# Mutations in a three-helix minibinder against Cas2

## The starting design

The starting design was a 76-residue minibinder whose three helices all lay against the bacterial CRISPR-associated endoribonuclease Cas2. All structures were modeled rather than measured, so every effect on binding is a prediction.

Target sequence: MQYSGYRLLWLQVLFDLPVVNKEQRKRASDFRNNLLDLGFSMAQFSVYMRHCKGREEAETFIKKIEKYMPDQGTVHMLVITDKQYESIKTFYCGTKSRLKSPDQLLLF

Starting binder sequence: SEEEEFEEEAEELEEEIDDLIDKILKKAPEEYGIVKRILEVLWEAQEEFEKDPKGSLAVFRALVEILQRILDRINQ

A model of the two together, with the target as the first chain:
């Protein structure tokens, strides 16, 4: 019997959906909103993650997401362990790492 | 109510942002990369709206101005 934390998993969804016209932008927004409703949160643009209590829960959410899969673009789904999640290295590159105020945006 | 006013302004700004994006991409498809970065900022502000509606509205207004500058440059 295993007691280890590897039963705690993260489901990562990465998508690159077309956003050229209004219909495409709405479908991309709807897909994003479906992920939010399923308890995912944004790690960075088009990269969403949800903590899962084991592989069965991760597979359940994968099946749910497949029902809402858009007919255009690319979607990747990856299951990683808590240890892999904790090992993610994050770098903020460029002159602005995050836009938090309108004054900073207007300097654009 | 003040909350209803914030929501109404947000909807108007979001529609204007989408309309400006549509105009930009129809005329200058090469701006697609910039537009994707702008959508990232928009979506982040949308997620923060309930917690900080004034901050998100200010971001939406700034995005309208940025998009208008891009469109003006394209139209030169």
């Amino acid at each position: 019997m295993q007691y280890s934390g590897y039963r705690l998993l993260w489901l990562q969804v990465l998508f690159d959906l077309p956003v050229v016209n209004k219909e495409q932008r709405k479908r991309a927004s709807d897909f994003r909103n479906n992920l939010l409703d399923l308890g995912f949160s944004m790690a960075q643009f088009s990269v969403y993650m949800r903590h899962c209590k084991g592989r069965e829960e991760a597979e359940t959410f994968i099946k749910k997401i497949e029902k809402y899969m858009p007919d255009q673009g690319t979607v990747h789904m990856l299951v990683i362990t808590d240890k892999q999640y904790e090992s993610i290295k994050t770098f903020y590159c460029g002159t602005k790492s995050r836009l938090k105020s309108p004054d900073q945006l207007l300097l654009f | 109510s003040e909350e209803e006013e914030f929501e109404e302004e947000a909807e108007e700004l979001e529609e204007e942002i989408d309309d400006l994006i549509d105009k930009i991409l129809k005329k200058a498809p090469e701006e697609y990369g910039i537009v994707k970065r702008i959508l990232e900022v928009l979506w982040e502000a949308q997620e923060e709206f309930e917690k900080d509606p004034k901050g998100s509205l200010a971001v939406f207004r700034a995005l309208v101005e940025i998009l208008q500058r891009i469109l003006d440059r394209i139209n030169q």

Below, target residues are labeled as such, and all others belong to the binder. On helix 1, Asp18, Asp19 and Asp22 formed salt bridges with a basic patch made of target Lys22 and Arg25. On helix 2, Tyr32 rested against target Val19 and Val20, Lys36 paired with target Asp16, and Glu47 paired with target Arg32. Trp43 sat among target Phe15, Ala28, Arg32 and Phe45. Helix 3 made mostly nonpolar contacts with target Pro102, Leu105 and Leu106.

## Round 1: Trp43 to Val and Val59 to Phe

This pair ranked far worse than the starting design, and the variant could not be placed reliably. Valine probably could not fill the space that the indole occupied beside target Phe15 and Ala28, although phenylalanine may also have crowded target Leu105, which Val59 had touched.

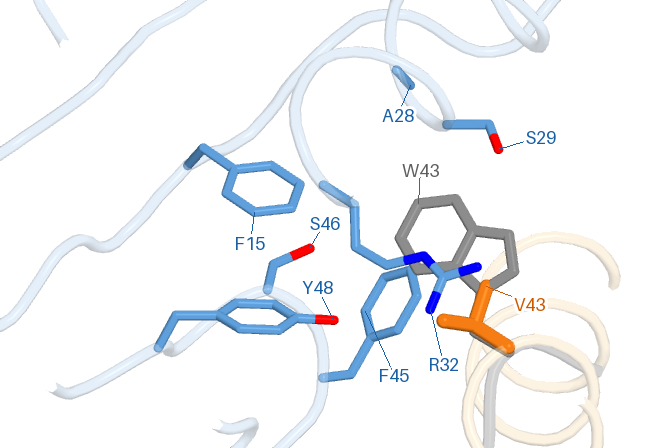
Binder Trp43 to Val on the earlier pose, with the old side chain gray, the new one orange, and target residues including Phe15, Ala28 and Arg32 blue. The close-ups each come from a single predicted structure, whose polar contacts are dashed; some don't hold up in repeat predictions, and the text doesn't count them.

## Round 2: Val41 to Met and Gln46 to Trp

The double mutant underperformed the starting design in silico. Met41 kept valine's contact with target Leu105 but lost target Leu99. Gln46 had only grazed target Arg32, and Trp46 found no steady partner, so the added bulk apparently offered nothing to offset the loss.

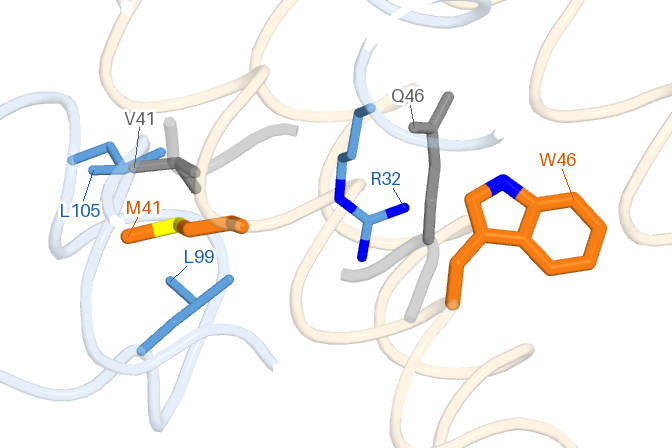
Binder Val41 to Met and Gln46 to Trp, with target Arg32, Leu99 and Leu105.

## Round 3: Trp43 to Tyr, Gln46 to Glu, Val64 to Ile and Glu65 to Ser

Together these mutations were predicted to be strongly deleterious, leaving no dependable pose. Positions 46 and 64 had been peripheral, and Glu65 had leaned on target Leu106. Shrinking the much more engaged Trp43 was the likeliest cause, though it was not isolated.

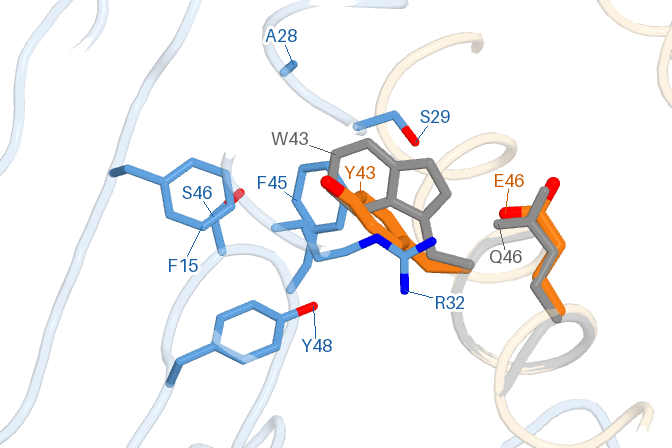
Binder Trp43 to Tyr and Gln46 to Glu on the earlier pose, with target Phe15, Arg32 and Phe45.

## Round 4: Glu47 to Asp and Glu65 to Ser

The predicted effect was neutral, and the starting design was retained. Asp47 preserved the salt bridge to target Arg32 but no longer reached target Leu36, while Ser65 gave up the contact with target Leu106. Charge seemed to matter more than length at position 47.

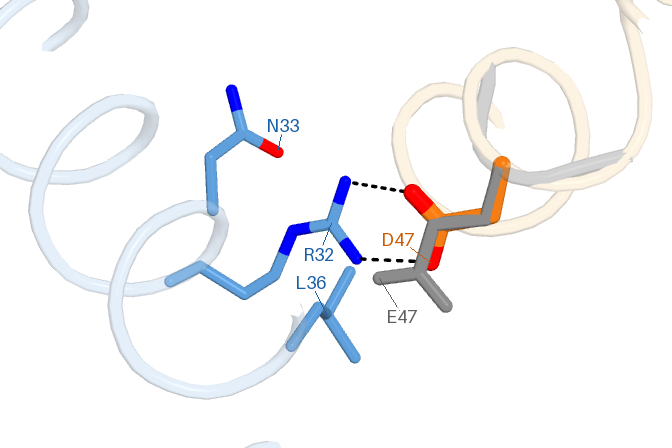
Binder Glu47 to Asp near target Arg32 and Leu36, with the old binder laid onto the new pose.

## Round 5: Arg37 to Tyr

This single mutation outperformed the starting design in silico and was carried forward. Arg37, on helix 2, had made no steady target contact, whereas tyrosine settled against target Phe45, Leu99 and Phe108. Its ring probably helped by covering this hydrophobic surface. Nearby, Glu40 gained a hydrogen bond to target Ser46, although Trp43 lost contact with target Phe15 and Phe45.

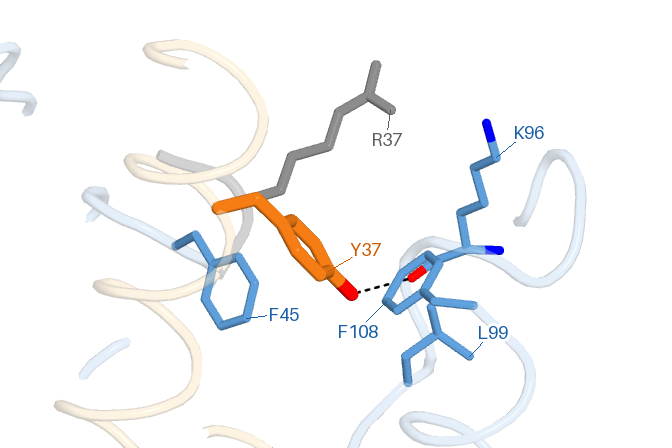
Binder Arg37 to Tyr, with target Phe45, Leu99 and Phe108.

## Round 6: Asp19 to Pro, Glu40 to Lys and Ala58 to Arg

Against the best design so far, this variant ranked far worse. Its placement was uncertain, and any of the mutations could have contributed. Proline removed an acid paired with target Lys22 and may have distorted helix 1. Lysine could not accept hydrogen bonds from target Ser46 as Glu40 could, and arginine added bulk where Ala58 had met target Pro102.

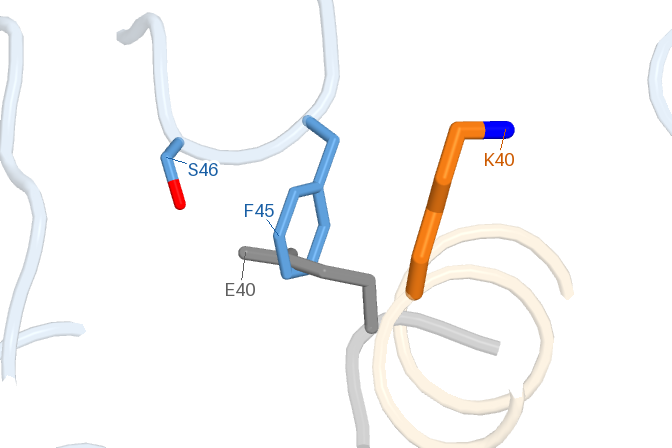
Binder Glu40 to Lys, with target Phe45 and Ser46.

## Round 7: Lys36 to Arg, Leu39 to Gln, Glu40 to Gln and Ala58 to Tyr

The combination underperformed severely in silico and yielded no trustworthy pose. Lys36 and Leu39 had both touched target Val19, and Glu40 had bonded to target Ser46. Even modest changes may have disrupted this fit along helix 2, but a large ring beside target Pro102 was another possible cause.

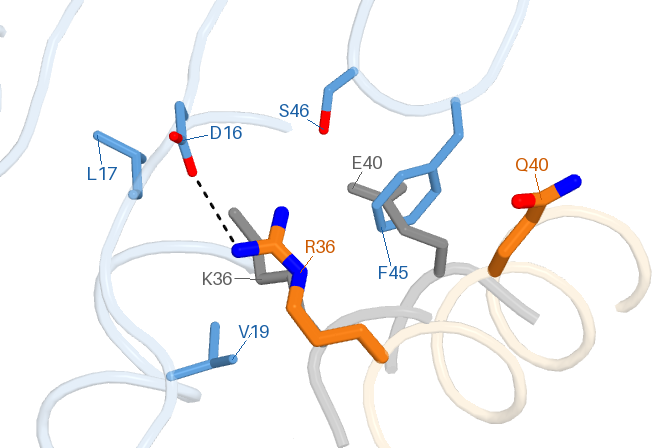
Binder Lys36 to Arg and Glu40 to Gln, with target Asp16, Val19 and Ser46.

## Round 8: Asp18 to Leu

Leucine here was predicted to be deleterious. Asp18 had formed salt bridges with target Lys22 and Arg25, while Leu18 made no lasting contact, and neighboring Asp19 also lost its bridge to target Lys22. This isolated change suggested that the basic patch favored an acid opposite it.

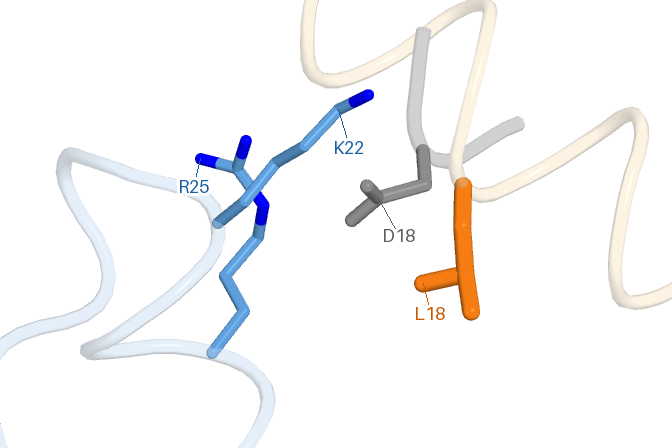
Binder Asp18 to Leu, with target Lys22 and Arg25.

## Round 9: Asp18 to Gln, Ile21 to Asp, Leu39 to Gln and Ala62 to Leu

This set ranked worse than the best design so far. Gln18 hydrogen-bonded to target Arg25 but lacked aspartate's salt bridges, and Gln39 only brushed target Val19, where leucine had packed. Asp21 exchanged packing against target Arg25 for a salt bridge, and Leu62 traded target Leu105 for target Asp103. The new contacts apparently did not compensate for those lost.

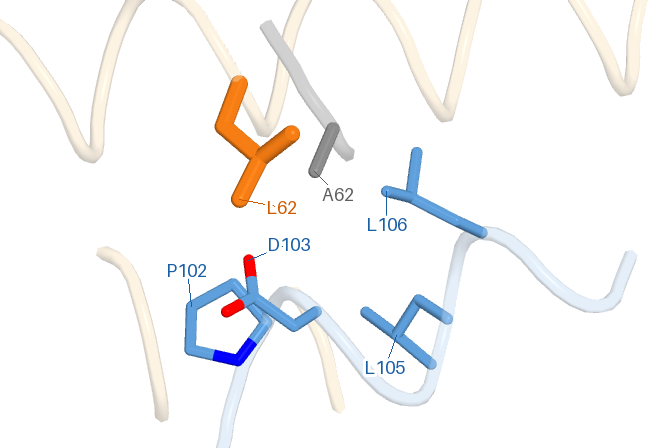
Binder Ala62 to Leu, with target Pro102, Asp103, Leu105 and Leu106.

## Round 10: Asp18 to Trp, Lys36 to Asp and Trp43 to Tyr

A strongly deleterious effect was predicted, with no reliable pose to inspect. The mutations removed an acid from the basic patch, put a like charge where Lys36 had paired with target Asp16, and shrank the ring beside target Ala28 and Arg32. Each was a plausible liability.

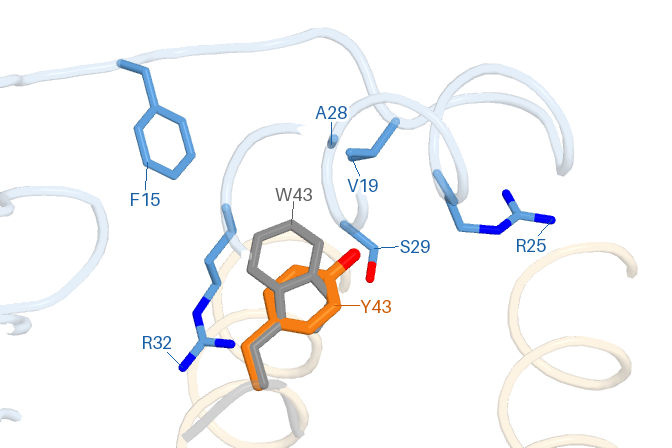
Binder Trp43 to Tyr on the earlier pose, with target Ala28, Ser29 and Arg32.

## Round 11: Asp22 to Glu and Ile34 to Thr

The pair ranked better and joined Tyr37 in the best design so far. Glu22 kept the salt bridge to target Arg25 and added a hydrogen bond to the backbone of target Lys22, plausibly through its longer reach. Gln46 also gained a hydrogen bond to target Arg32. Position 34 had no steady target contact before or after, but an indirect contribution could not be excluded.

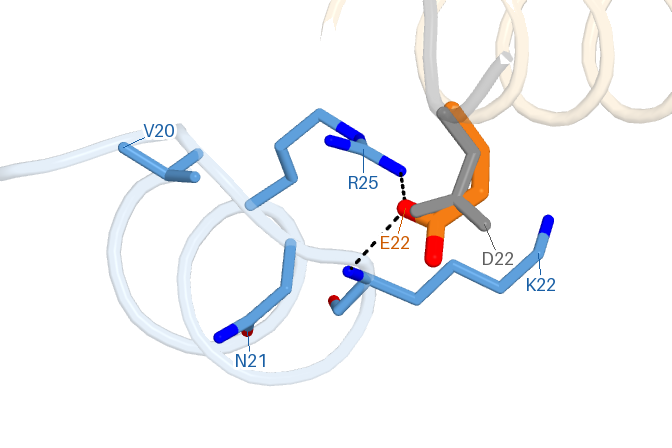
Binder Asp22 to Glu, with target Lys22 and Arg25.

## Round 12: Glu44 to Ala, Glu47 to Asp and Ala62 to Arg

In silico, this variant outperformed the round 11 design and replaced it. Ala44 largely withdrew from target Met42 and Phe45, and Asp47 kept only the salt bridge to target Arg32. On helix 3, Arg62 stayed against target Pro102 and exchanged target Leu106 for packing and a backbone hydrogen bond at target Leu105. That reach may have helped, though no variant isolated it.

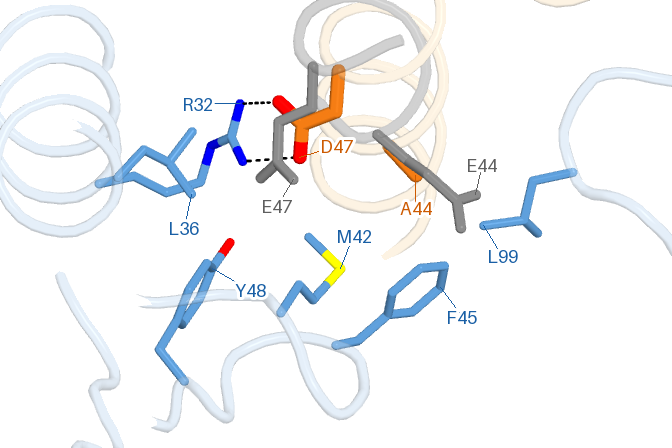
Binder Glu47 to Asp and Glu44 to Ala, with target Arg32, Met42 and Phe45.

## Round 13: Val41 to Ile, Trp43 to Gln and Val59 to Ile

These mutations ranked far worse, and the binder's position became uncertain. The isoleucines each added just one carbon, where Val41 had met target Phe45 and Val59 target Lys100. Losing the broad indole against target Ala28 and Arg32 seemed the more serious change, consistent with the earlier Trp43 replacements.

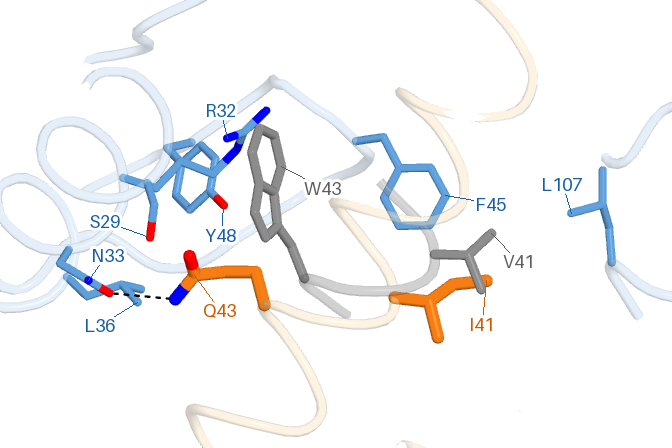
Binder Trp43 to Gln and Val41 to Ile on the earlier pose, with target Ser29, Arg32 and Phe45.

## Round 14: Glu9 to Ile, Ile21 to Phe, Val59 to Ser and Arg73 to Lys

The set was predicted to be beneficial, and all four were kept. Phe21 lay against target Arg25 as isoleucine had, and an aromatic face can interact favorably with arginine. Ser59 lost valine's contact with target Lys100, while positions 9 and 73 remained without steady partners. Elsewhere, Trp43 regained target Phe15 and hydrogen-bonded to target Ser29. The gain could not be assigned to one mutation.

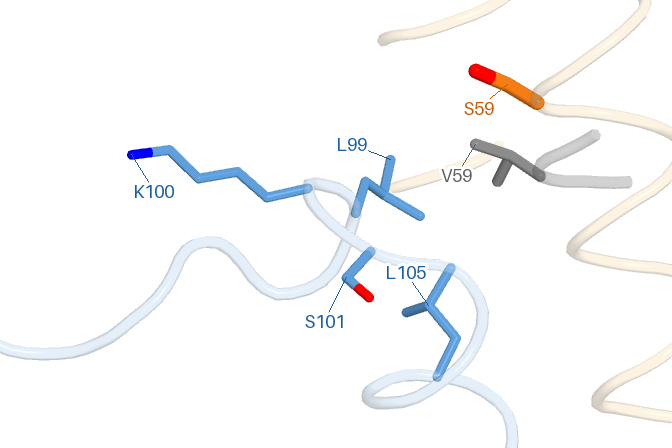
Binder Val59 to Ser, with target Leu99, Lys100 and Leu105.

## Round 15: Val41 to Ala

Alanine ranked about level with the best design so far and was not adopted. It still touched target Phe45 but no longer reached target Leu99, suggesting that this part of valine's packing was dispensable.

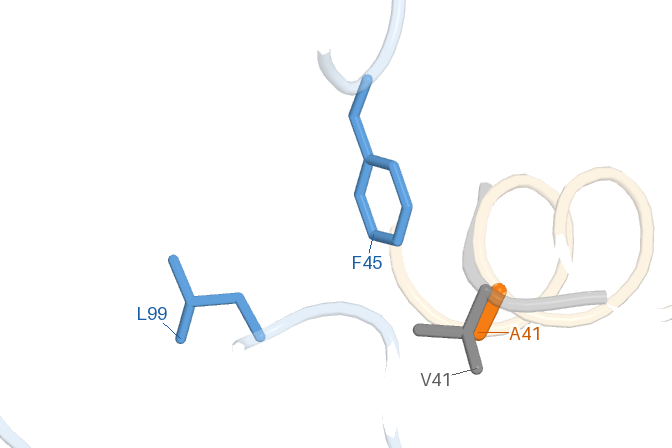
Binder Val41 to Ala, with target Phe45 and Leu99.

## Round 16: Lys36 to Tyr and Asp47 to Tyr

The two tyrosines underperformed by a wide margin in silico, and the pose shifted. Tyr36 retained contacts with target Leu17 and Val19, and Tyr47 found target Asn33, Leu36 and Asp37. However, the salt bridges to target Asp16 and Arg32 disappeared, as did those from Asp18 and Asp19 to target Lys22. These charge pairs had probably helped hold the binder in register.

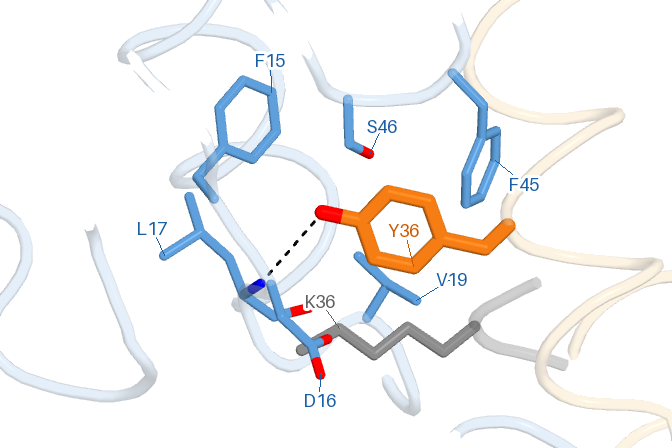
Binder Lys36 to Tyr, with target Asp16, Leu17 and Val19.

## Round 17: Glu22 to Asn, Tyr32 to Met, Ala44 to Val and Arg62 to Met

This combination was predicted to be deleterious and also moved the binder. Asn22 reduced the salt bridge with target Arg25 to a hydrogen bond. Met32 kept target Val20 but lost tyrosine's packing and backbone hydrogen bond at target Val19, and Met62 lost target Pro102. Closer contact between Val44 and target Met42 apparently did not make up the difference.

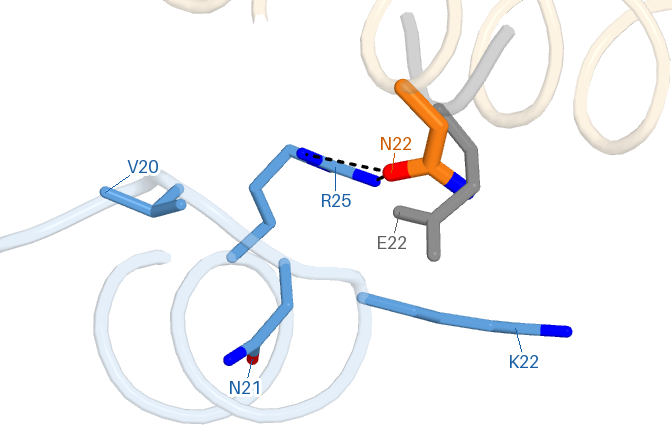
Binder Glu22 to Asn, with target Lys22 and Arg25.

## Round 18: Phe21 to Ile and Glu31 to Leu

The variant ranked worse and was not kept. Ile21 still touched target Arg25, and loop position 31 had no steady target contact in either form, so the direct contacts did not explain the result. Trp43 did lose its hydrogen bonds to target Ser29 and Arg32. Together with round 14, this hinted at a preference for Phe21 without isolating it.

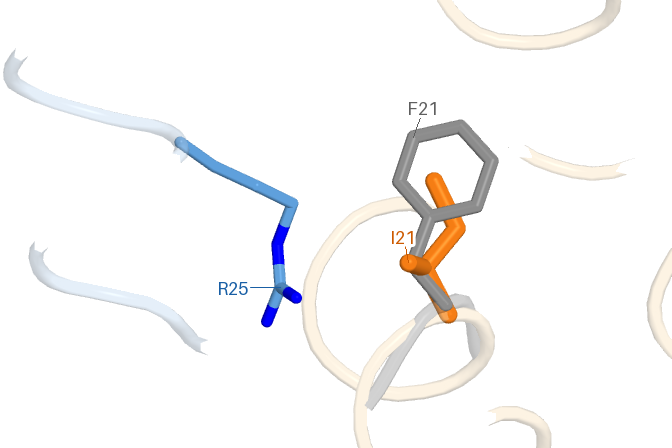
Binder Phe21 to Ile, with target Arg25.

## The final design

The round 14 design was the best overall, ranking far better than the start and having a confidently predicted interface. It carried Glu9 to Ile, Ile21 to Phe, Asp22 to Glu, Ile34 to Thr, Arg37 to Tyr, Glu44 to Ala, Glu47 to Asp, Val59 to Ser, Ala62 to Arg and Arg73 to Lys.

Final binder sequence: SEEEEFEEIAEELEEEIDDLFEKILKKAPEEYGTVKYILEVLWAAQDEFEKDPKGSLASFRRLVEILQRILDKINQ

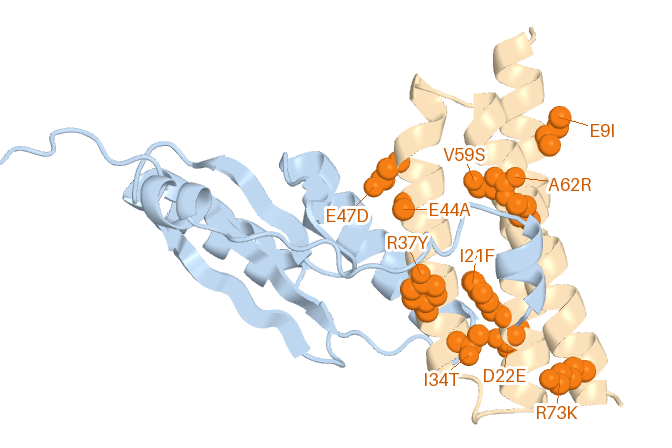
The final complex, with the target pale blue, the binder pale orange and side chains that differ from the start as orange spheres.

## What the predictions favored against Cas2

On helix 1, the predictions favored acids at positions 18, 19 and 22, facing target Lys22 and Arg25. The evidence was clearest for Asp18, while Glu22 and the aromatic Phe21 arrived alongside other mutations.

Helix 2 carried most of the interface. Its favored aromatic residues were Tyr32 at target Val19, Tyr37 at target Phe45, and Trp43 among target Phe15, Ala28, Ser29 and Arg32. Tyr37 was the only improvement traced to a single mutation. The accompanying polar residues were Lys36 for target Asp16, Glu40 for target Ser46, and either acid at position 47 for target Arg32. Small side chains sufficed at positions 41 and 44. On helix 3, Arg62 and Ile66 maintained contact with target Pro102 and Leu105, though their individual value was untested.

The predictions argued against removing or reversing the paired charges, and against adding bulk that had no surface to meet. Every variant that replaced Lys36, Glu40 or Trp43 ranked far worse. Although each also carried other mutations, the predictions favored leaving these residues in place.